Q: How does a binder grip a surface where oily side chains lie among arginines, acidic groups and exposed backbone? That is the problem at this site on the ATPase component of a bacterial ABC-type nitrate/sulfonate/bicarbonate transport system.

The target sequence is: MSELAYQPGRDAAPVVARLSRVGKRYGDNAVLDHIDFTVRKGESVALVGPSGTGKTTLLRLLAGLESASSGRTEVSANTSVVFQEPRLIQALRVWKNVLLDDAHKPDAKERARAALQDVGLEDKLTSWPVSLSGGQAQRVAVARALYRRPDLMLLDEPFSALDAFTRRSVQNLVLKLWAKYAFGLVIVTHDLDEALIVADRIVILSKGRICYEAQVNLPRERDVTSLEFNALKRDLLKQFSLSLS

The starting 63-residue minibinder is: MTDENEEALLELLRELAKMSETNLDASQIYHKLYEKGREYGDTDRAVRVFIRASREYARRRRQ

This is the structural model for those sequences.
């Protein structure tokens, strides 16, 4: 084992997801090739890359919504996912959307209120999804995902449909909850600012492979105007450009 | 809803019954049912099936 085998907090944290030499094919179309990817509890990882071919597939493998064609997948059974569309059930009140099958247990509304307090929507407990703004609907989806106390939370372009002010608000909320509950976090995004704001580690996927990986060595409450932030962004833009060739 | 869609919904019910041993997969089951419901034009019904079956399974397990 290397001289860096133990670093308290990061290296000691349980692995919540591991992909080993994973490939994924749809017929003759190889979408992923030799993916090695690991996420630990309490870690935040951004997966970035060109649109269309590998990022969503990788996230869907982690979510158990797709099966690998080759290699080995080992992911915590306690994994939740939030998609760009909130996927709320229109015929259910907000509190039932959060609890789903738990809605029939004792103290259901109080448990739903607690989950909605985490996302600042306790006043929407009995509302219908149609009454929610896009940002509010996404916060409900986050509460639903968090209600089960996942070991791993997966976000698939979770804020790309939101305006800039709402996006920042929901991003900050997710970071607060991540810090509070210490789940592993994977975000798929095409927005490098979002990746640098959210993640401890950035992974660039291109042509079905991981082509670059970097730590985000910035203190939290990240300042997008700082020299350090923009130096990292320039480095990532360079690596992203190289991944396209 | 077509006969093929009803058969697919019944298959989801069978999958849900099997998954009742593993309540830990609730997110996976929800999103699978949501995606099937969208395919068949009735996401609300597909997810309501999940909720109903989970409640019936939980009742039987208490015995």
């Amino acid at each position: 084992m290397s001289e860096l085998a133990y670093q308290p907090g990061r290296d000691a944290a349980p692995v919540v997801a591991r992909l080993s030499r994973v490939g994924k094919r749809y017929g003759d179309n190889a979408v992923l090739d030799h993916i090695d990817f690991t996420v630990r509890k309490g870690e935040s990882v951004a997966l970035v890359g060109p649109s269309g071919t590998g990022k969503t597939t990788l996230l869907r493998l982690l979510a158990g919504l797709e099966s690998a064609s080759s290699g080995r997948t080992e992911v915590s059974a306690n994994t939740s996912v939030v998609f760009q569309e909130p996927r709320l059930i229109q015929a259910l009140r907000v509190w039932k959307n959060v609890l789903l099958d738990d809605a029939h247990k004792p103290d259901a509304k109080e448990r739903a209120r607690a989950a909605l307090q985490d996302v600042g929507l306790e006043d929407k407990l009995t509302s219908w999804p149609v009454s929610l703004s896009g940002g509010q609907a996404q916060r409900v989806a986050v509460a639903r995902a968090l209600y089960r106390r996942p070991d791993l939370m997966l976000l698939d372009e979770p804020f790309s449909a939101l305006d800039a002010f709402t996006r920042r608000s929901v991003q900050n909320l997710v970071l607060k909850l991540w810090a509070k509950y210490a789940f592993g976090l994977v975000i798929v995004t095409h927005d490098l600012d979002e990746a640098l704001i959210v993640a401890d580690r950035i992974v660039i996927l291109s042509k079905g492979r991981i082509c670059y990986e970097a730590q985000v060595n910035l203190p939290r409450e990240r300042d997008v105007t700082s020299l350090e932030f923009n130096a990292l962004k320039r480095d990532l833009l360079k690596q992203f450009s190289l991944s396209l060739s | 809803m077509t006969d093929e869609n009803e058969e697919a919904l019944l298959e989801l019910l069978r999958e849900l019954a099997k998954m009742s041993e593993t309540n830990l997969d609730a997110s996976q089951i929800y999103h699978k049912l949501y995606e099937k419901g969208r395919e068949y034009g009735d996401t609300d019904r597909a997810v309501r099936v999940f909720i109903r079956a989970s409640r019936e399974y939980a009742r039987r397990r208490r015995q």

A: It has to cover the oily patches while giving partners to the polar groups it takes out of water. Each step mutates the binder and is compared with the current lead, the best design so far. All structures and binding outcomes here are computed, and none has been measured.

Q: Is p.His31Leu with p.Phe50Thr and p.Arg55Thr harmful or helpful?

A: Very harmful, by prediction. In the starting binder, His31 lies against target Leu65, Val81 and Phe83 and hydrogen-bonds to target Arg87 and the Val81 backbone. Binder Phe50 and Arg55 touch target Asp101 and His104, respectively. Leucine's side chain cannot hydrogen-bond, but the variant has no reliable modelled placement, so the cause stays open.

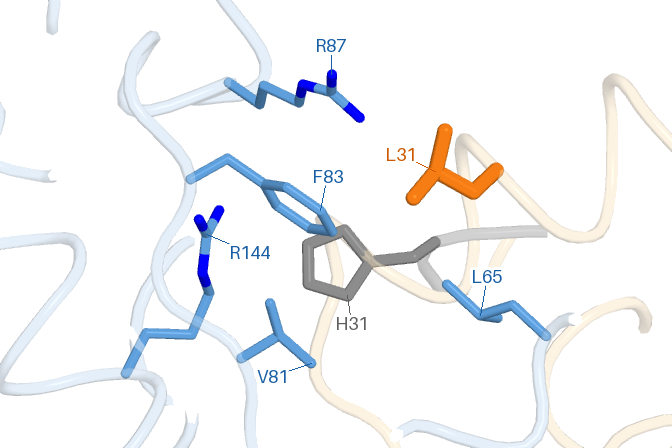
Binder p.His31Leu near target Phe83 and Arg87, with the old side chain gray, the new orange and target residues blue. These views use one predicted model apiece and draw its polar contacts as dashes; the text counts only contacts that most of the models share.

Q: With p.Tyr30Arg, p.Arg38His and p.Phe50Asn, does the binder become less sticky?

A: Yes, far less in the prediction, and its position is uncertain. Binder Tyr30 normally rests on target Ile89, Leu100 and Arg144, while binder Arg38 forms a salt bridge with target Glu85. A positive charge beside target Arg144 is one plausible problem.

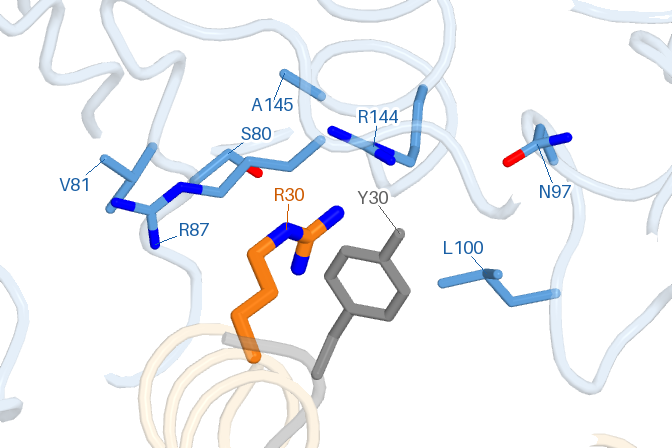
Binder p.Tyr30Arg near target Arg87, Leu100 and Arg144.

Q: Classify p.Gln28Ala as affinity-enhancing, affinity-reducing or neutral.

A: Affinity-enhancing, as computed, and it becomes the current lead. Glutamine hydrogen-bonds to the backbone of target Gly64, whereas alanine only grazes that loop. The contacts do not explain the gain, though alanine's preference for helices may contribute.

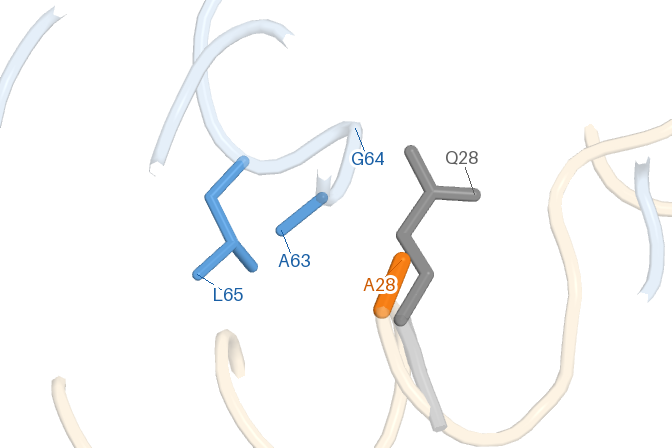
Binder p.Gln28Ala beside target Ala63, Gly64 and Leu65.

Q: Do p.Ala26Gly, p.Arg48Ala and p.Phe50Val together harm or help?

A: They are predicted to harm, and yield no dependable complex. In the current lead, Ala26 and Arg48 only brush the target, while Phe50 leans on target Leu100. Glycine may loosen its helix, or valine may cover less surface.

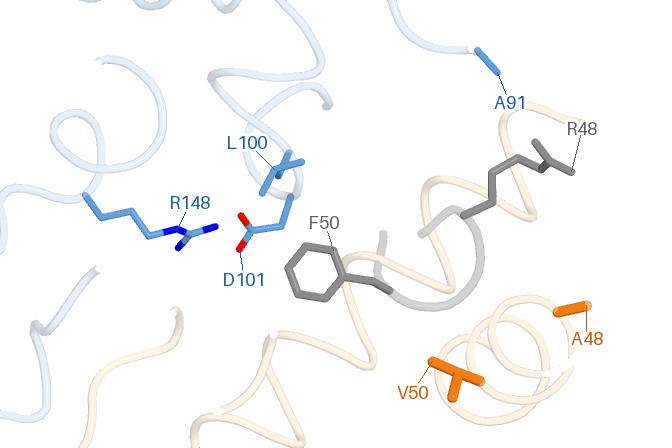
Binder p.Phe50Val and p.Arg48Ala, overlaid on the earlier pose, near target Ala91 and Leu100.

Q: Does p.Val47Phe make the binder less sticky?

A: Yes, much less, according to the model. Binder Val47 sits against target Ile89. The larger ring may not fit in this version of the binder, but there is no trustworthy structure to show that.

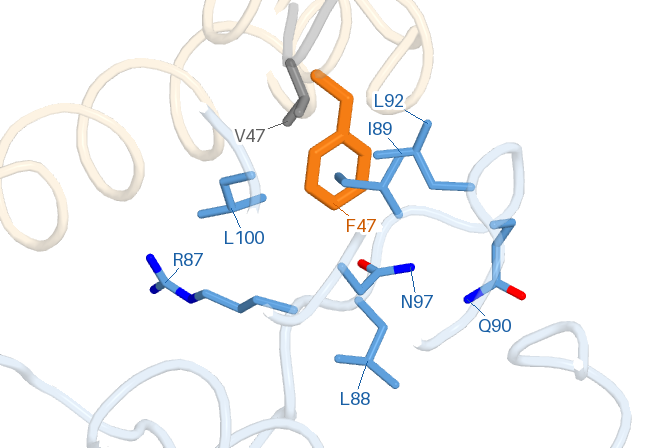
Binder p.Val47Phe, overlaid on the earlier pose, near target Ile89, Leu92 and Leu100.

Q: How would you classify p.Asn23Gly with p.Asp25Ser and p.Ala26Arg?

A: As affinity-enhancing in the prediction, so all three join the current lead. Where alanine hardly reaches the target, Arg26 forms a salt bridge with target Asp101 and lies along target Arg148 despite their like charges. Binder Ser25 keeps aspartate's hydrogen bond to the target Thr79 backbone, and position 23 stays peripheral. Binder Ser54 also gains a hydrogen bond to target Asp101. Better pairing of that acid may help, though no mutation is tested alone.

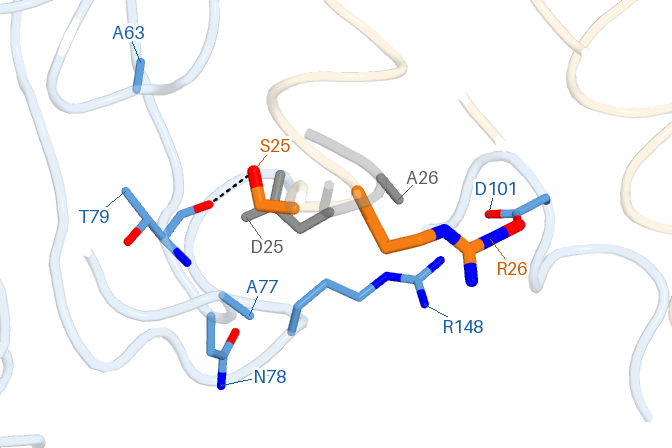
Binder p.Asp25Ser and p.Ala26Arg near target Thr79, Asp101 and Arg148.

Q: Is p.Glu35Arg harmful or helpful?

A: Severely harmful, the model suggests. Binder Glu35 forms salt bridges with target Arg60 and Arg87. Arginine finds no lasting partner, and binder Tyr30 and His31 lose some packing. Reversing the charge probably turns attraction into repulsion.

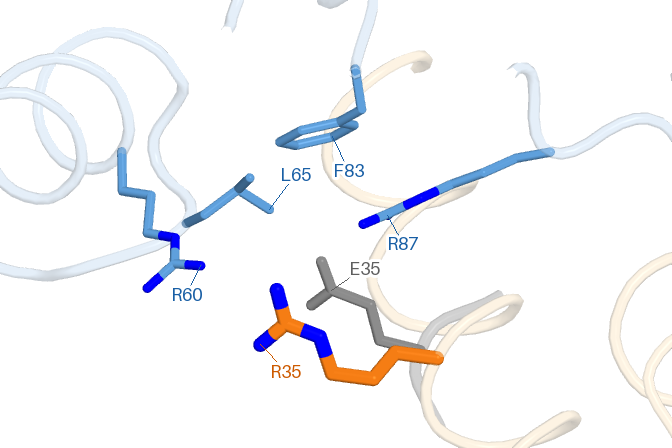
Binder p.Glu35Arg near target Arg60 and Arg87.

Q: With p.His31Glu and p.Arg38Glu, is the binder less sticky?

A: Yes, it is expected to be. Binder Glu31 gains a salt bridge with target Arg87 but lacks histidine's hydrogen bond to the target Val81 backbone. Binder position 38 loses its bridge to target Glu85. The losses seem to outweigh the new pairing.

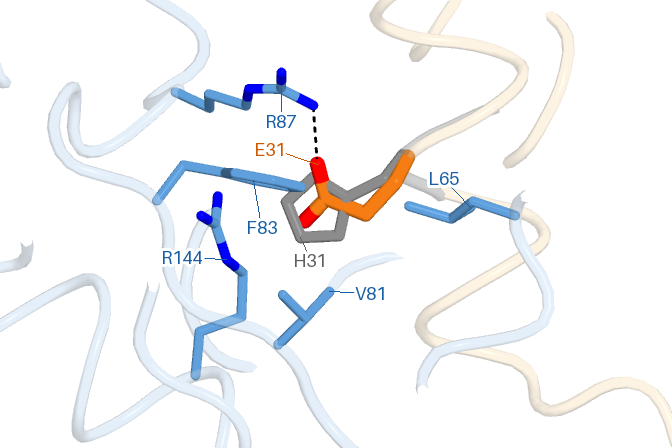
Binder p.His31Glu near target Val81, Phe83 and Arg87.

Q: Classify p.Leu33Met together with p.Val47Phe.

A: Strongly affinity-enhancing, by prediction, and both enter the current lead. Valine reaches only target Ile89, while Phe47 spreads across target Ile89, Leu92 and Leu100, plausibly burying more oily surface. Binder Met33 skims target Ile89, where leucine makes no consistent contact. The same phenylalanine fares badly on its own earlier, so context matters. Flexible methionine may make room for the ring, but binder positions 23, 25 and 26 also differ between those steps.

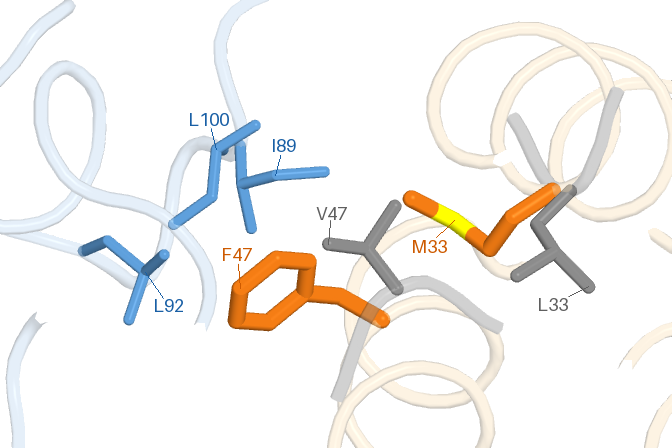
Binder p.Val47Phe and p.Leu33Met near target Ile89, Leu92 and Leu100.

Q: Does p.Ile51Tyr harm or help?

A: Neither, as modelled, so isoleucine stays. Either side chain rests against target Asp101, and the ring finds no additional partner.

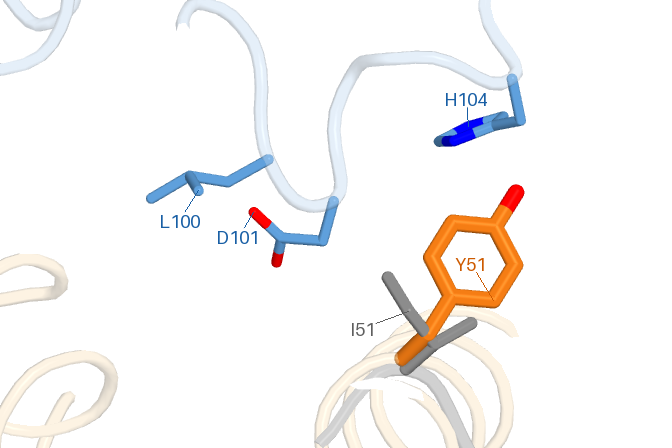
Binder p.Ile51Tyr near target Leu100, Asp101 and His104.

Q: Do p.Ser27Asn, p.His31Glu and p.Ser54Val reduce stickiness?

A: Yes, predicted binding weakens. Binder Asn27 preserves serine's contacts with target Ser80 and Val81. Binder Glu31 pairs with target Arg87 and Arg144 but again loses the backbone hydrogen bond, and binder Val54 cannot keep serine's bond to target Asp101. The new salt bridges may not repay the cost of burying a charge and leaving polar groups unpaired.

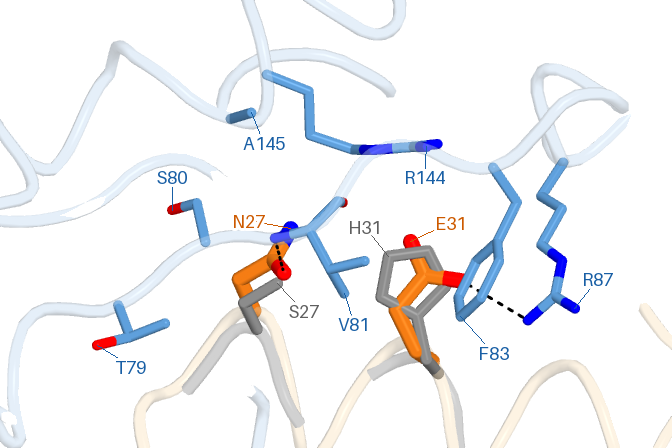
Binder p.His31Glu and p.Ser27Asn near target Val81, Arg87 and Arg144.

Q: Which class fits p.Arg26Asn with p.Tyr30Met and p.Asp44Met?

A: Sharply affinity-reducing, as computed. Binder Asn26 gives up the salt bridge to target Asp101. Binder Met30 still touches target Leu100 and Arg144 but loses target Ile89 and tyrosine's hydrogen bonds. Binder Met44 drops aspartate's bond to the target Ala91 backbone. Any of these could contribute.

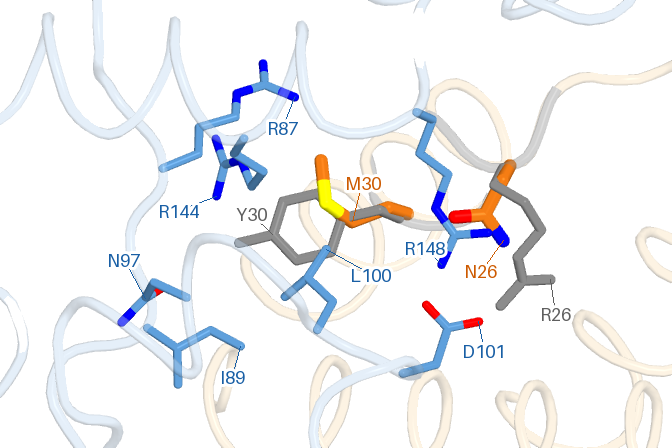
Binder p.Tyr30Met and p.Arg26Asn near target Ile89, Asp101 and Arg144.

Q: Is p.His31Asn harmful or helpful?

A: Neither, the prediction suggests, and histidine remains. Asparagine loses contact with target Val81, yet still meets target Leu65 and Phe83 and hydrogen-bonds to target Arg87. The backbone bond therefore looks dispensable, and its loss alone is unlikely to explain the glutamate variants.

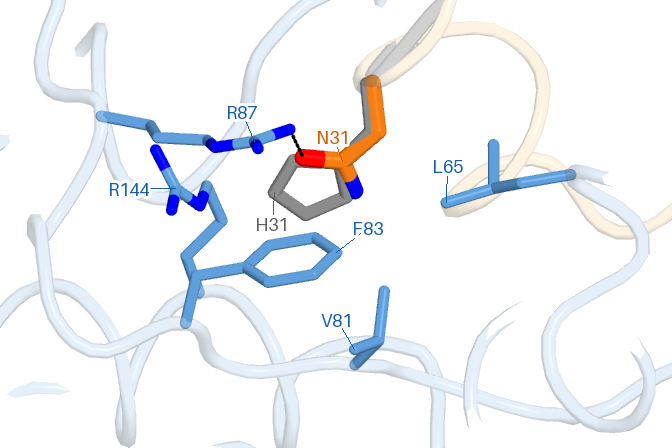
Binder p.His31Asn near target Leu65, Phe83 and Arg87.

Q: With p.Arg26Tyr and p.His31Leu, does the binder become less sticky?

A: Yes, far less in the model. Binder Tyr26 makes packing contacts and hydrogen bonds, but no salt bridge to target Asp101. Binder Leu31 covers histidine's oily patch while letting go of target Arg87. Lost charge pairing, lost contact with that arginine, or both may be responsible.

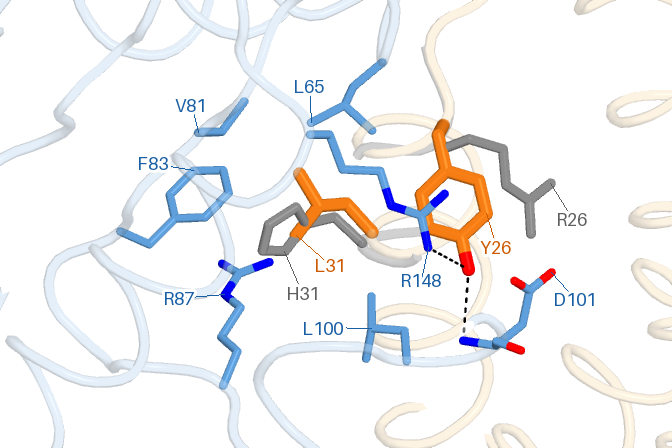
Binder p.His31Leu and p.Arg26Tyr near target Phe83, Arg87 and Asp101.

Q: Classify p.His31Phe with p.Tyr34Phe.

A: Neutral for predicted affinity, leaving the current lead unchanged. Binder Phe31 lacks histidine's hydrogen bonds but retains its packing partners and adds target Arg144. Binder Phe34 loses target Glu85 while staying against target Arg87 and Ile89. Broad ring contact may offset the missing polar bonds.

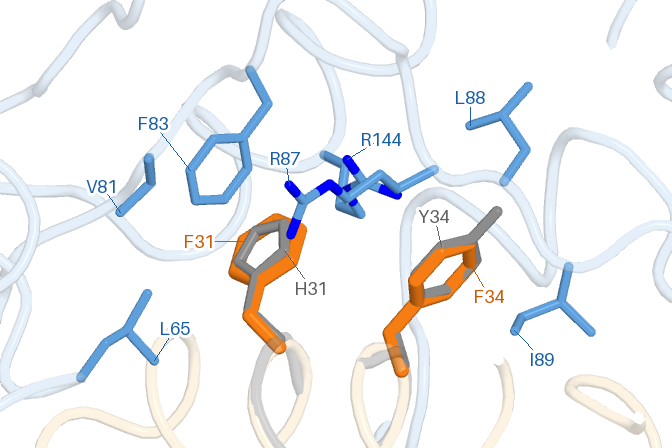
Binder p.His31Phe and p.Tyr34Phe near target Arg87, Ile89 and Arg144.

Q: Is p.Arg26His with p.Arg55Thr harmful or helpful?

A: Very harmful, computationally. Binder His26 hydrogen-bonds to target Asp101 and Arg148, but the salt bridge disappears. Binder position 55 loses just a glancing contact with target His104. That points toward the charge of binder Arg26, without isolating it.

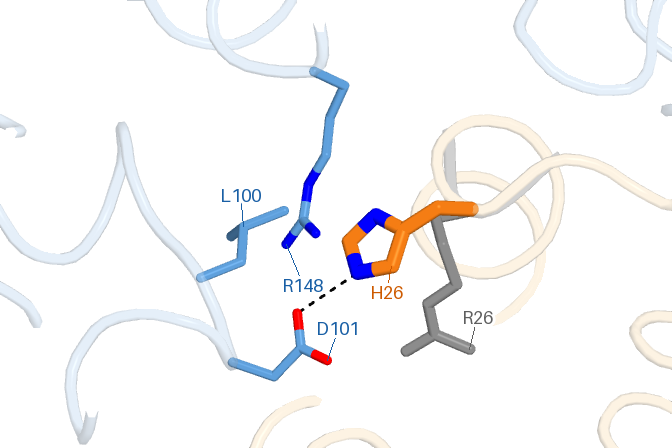
Binder p.Arg26His near target Leu100, Asp101 and Arg148.

Q: Do p.Tyr30Arg, p.His31Leu and p.Arg55Phe leave the binder less sticky?

A: Yes, far less by prediction, with no credible bound arrangement. Binder Tyr30 and His31 normally cover oily target residues and hydrogen-bond to target Arg87, whereas binder Arg55 is marginal. Replacing the neighboring rings together probably disrupts the center of the interface.

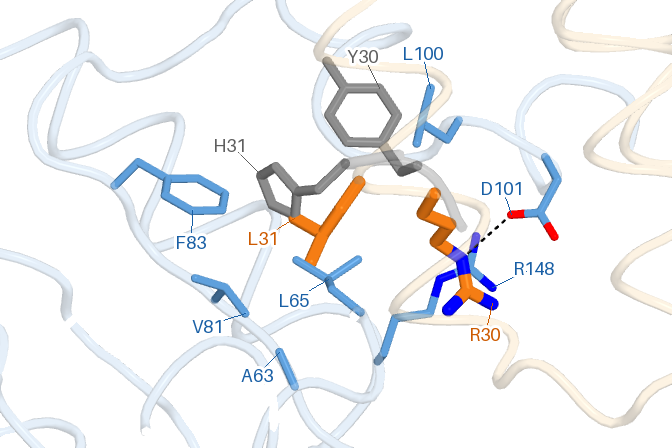
Binder p.Tyr30Arg and p.His31Leu near target Leu65, Phe83 and Leu100.

Q: Is p.Tyr30Phe affinity-enhancing, affinity-reducing or neutral?

A: Neutral, as modelled, so tyrosine stays. Phenylalanine still lies against target Ile89, Leu100 and Arg144, without the hydroxyl's bonds to target Arg144 and the Arg87 backbone. The ring appears to do most of the work.

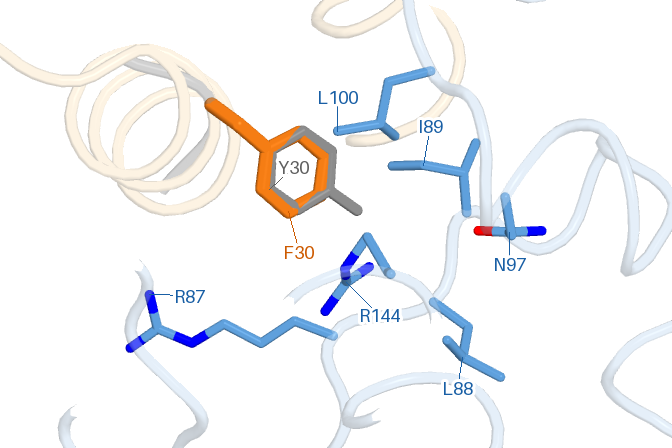
Binder p.Tyr30Phe near target Ile89, Leu100 and Arg144.

Q: Which design comes out best overall?

A: The one carrying p.Asn23Gly, p.Asp25Ser, p.Ala26Arg, p.Gln28Ala, p.Leu33Met and p.Val47Phe. It is predicted to bind far better than the start, with a confidently modelled interface.

Its sequence is: MTDENEEALLELLRELAKMSETGLSRSAIYHKMYEKGREYGDTDRAFRVFIRASREYARRRRQ

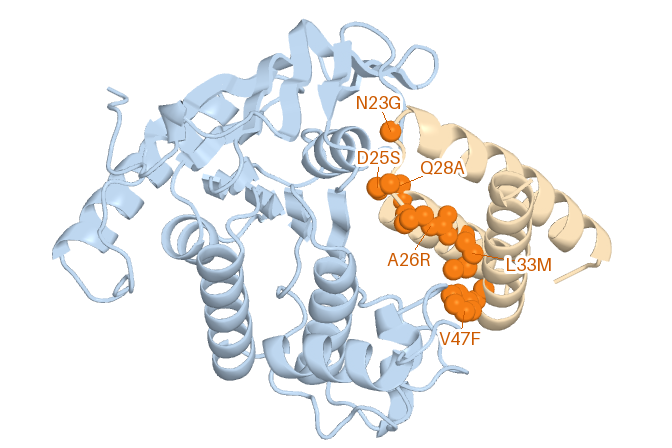
The whole complex, with the target pale blue, the binder pale orange and side chains that differ from the start as orange spheres.

Q: What does this target want from a binder?

A: The predictions favor an aromatic center flanked by matched charges. Binder position 30 suits tyrosine or phenylalanine over target Ile89 and Leu100. Binder position 31 accepts histidine or asparagine, or phenylalanine alongside Phe34. Binder Phe47 extends the oily contact to target Leu92, but is favored only in the design that also has Met33 and the mutations at 23, 25 and 26.

Around that center, the favored binder offers Glu35 to target Arg60 and Arg87, and Arg26 to target Asp101. With less direct support, it keeps Arg38 opposite target Glu85 and polar side chains at its own positions 25, 27, 44 and 54 for hydrogen bonds. Small alanine suits binder position 28, and extra bulk at 51 brings no clear gain.

The clearest thing to avoid is a positive charge at binder position 35. Variants that replace Arg26, remove the ring at 30, or put leucine or glutamate at 31 are also predicted to bind more weakly, though each carries other mutations that may share the blame.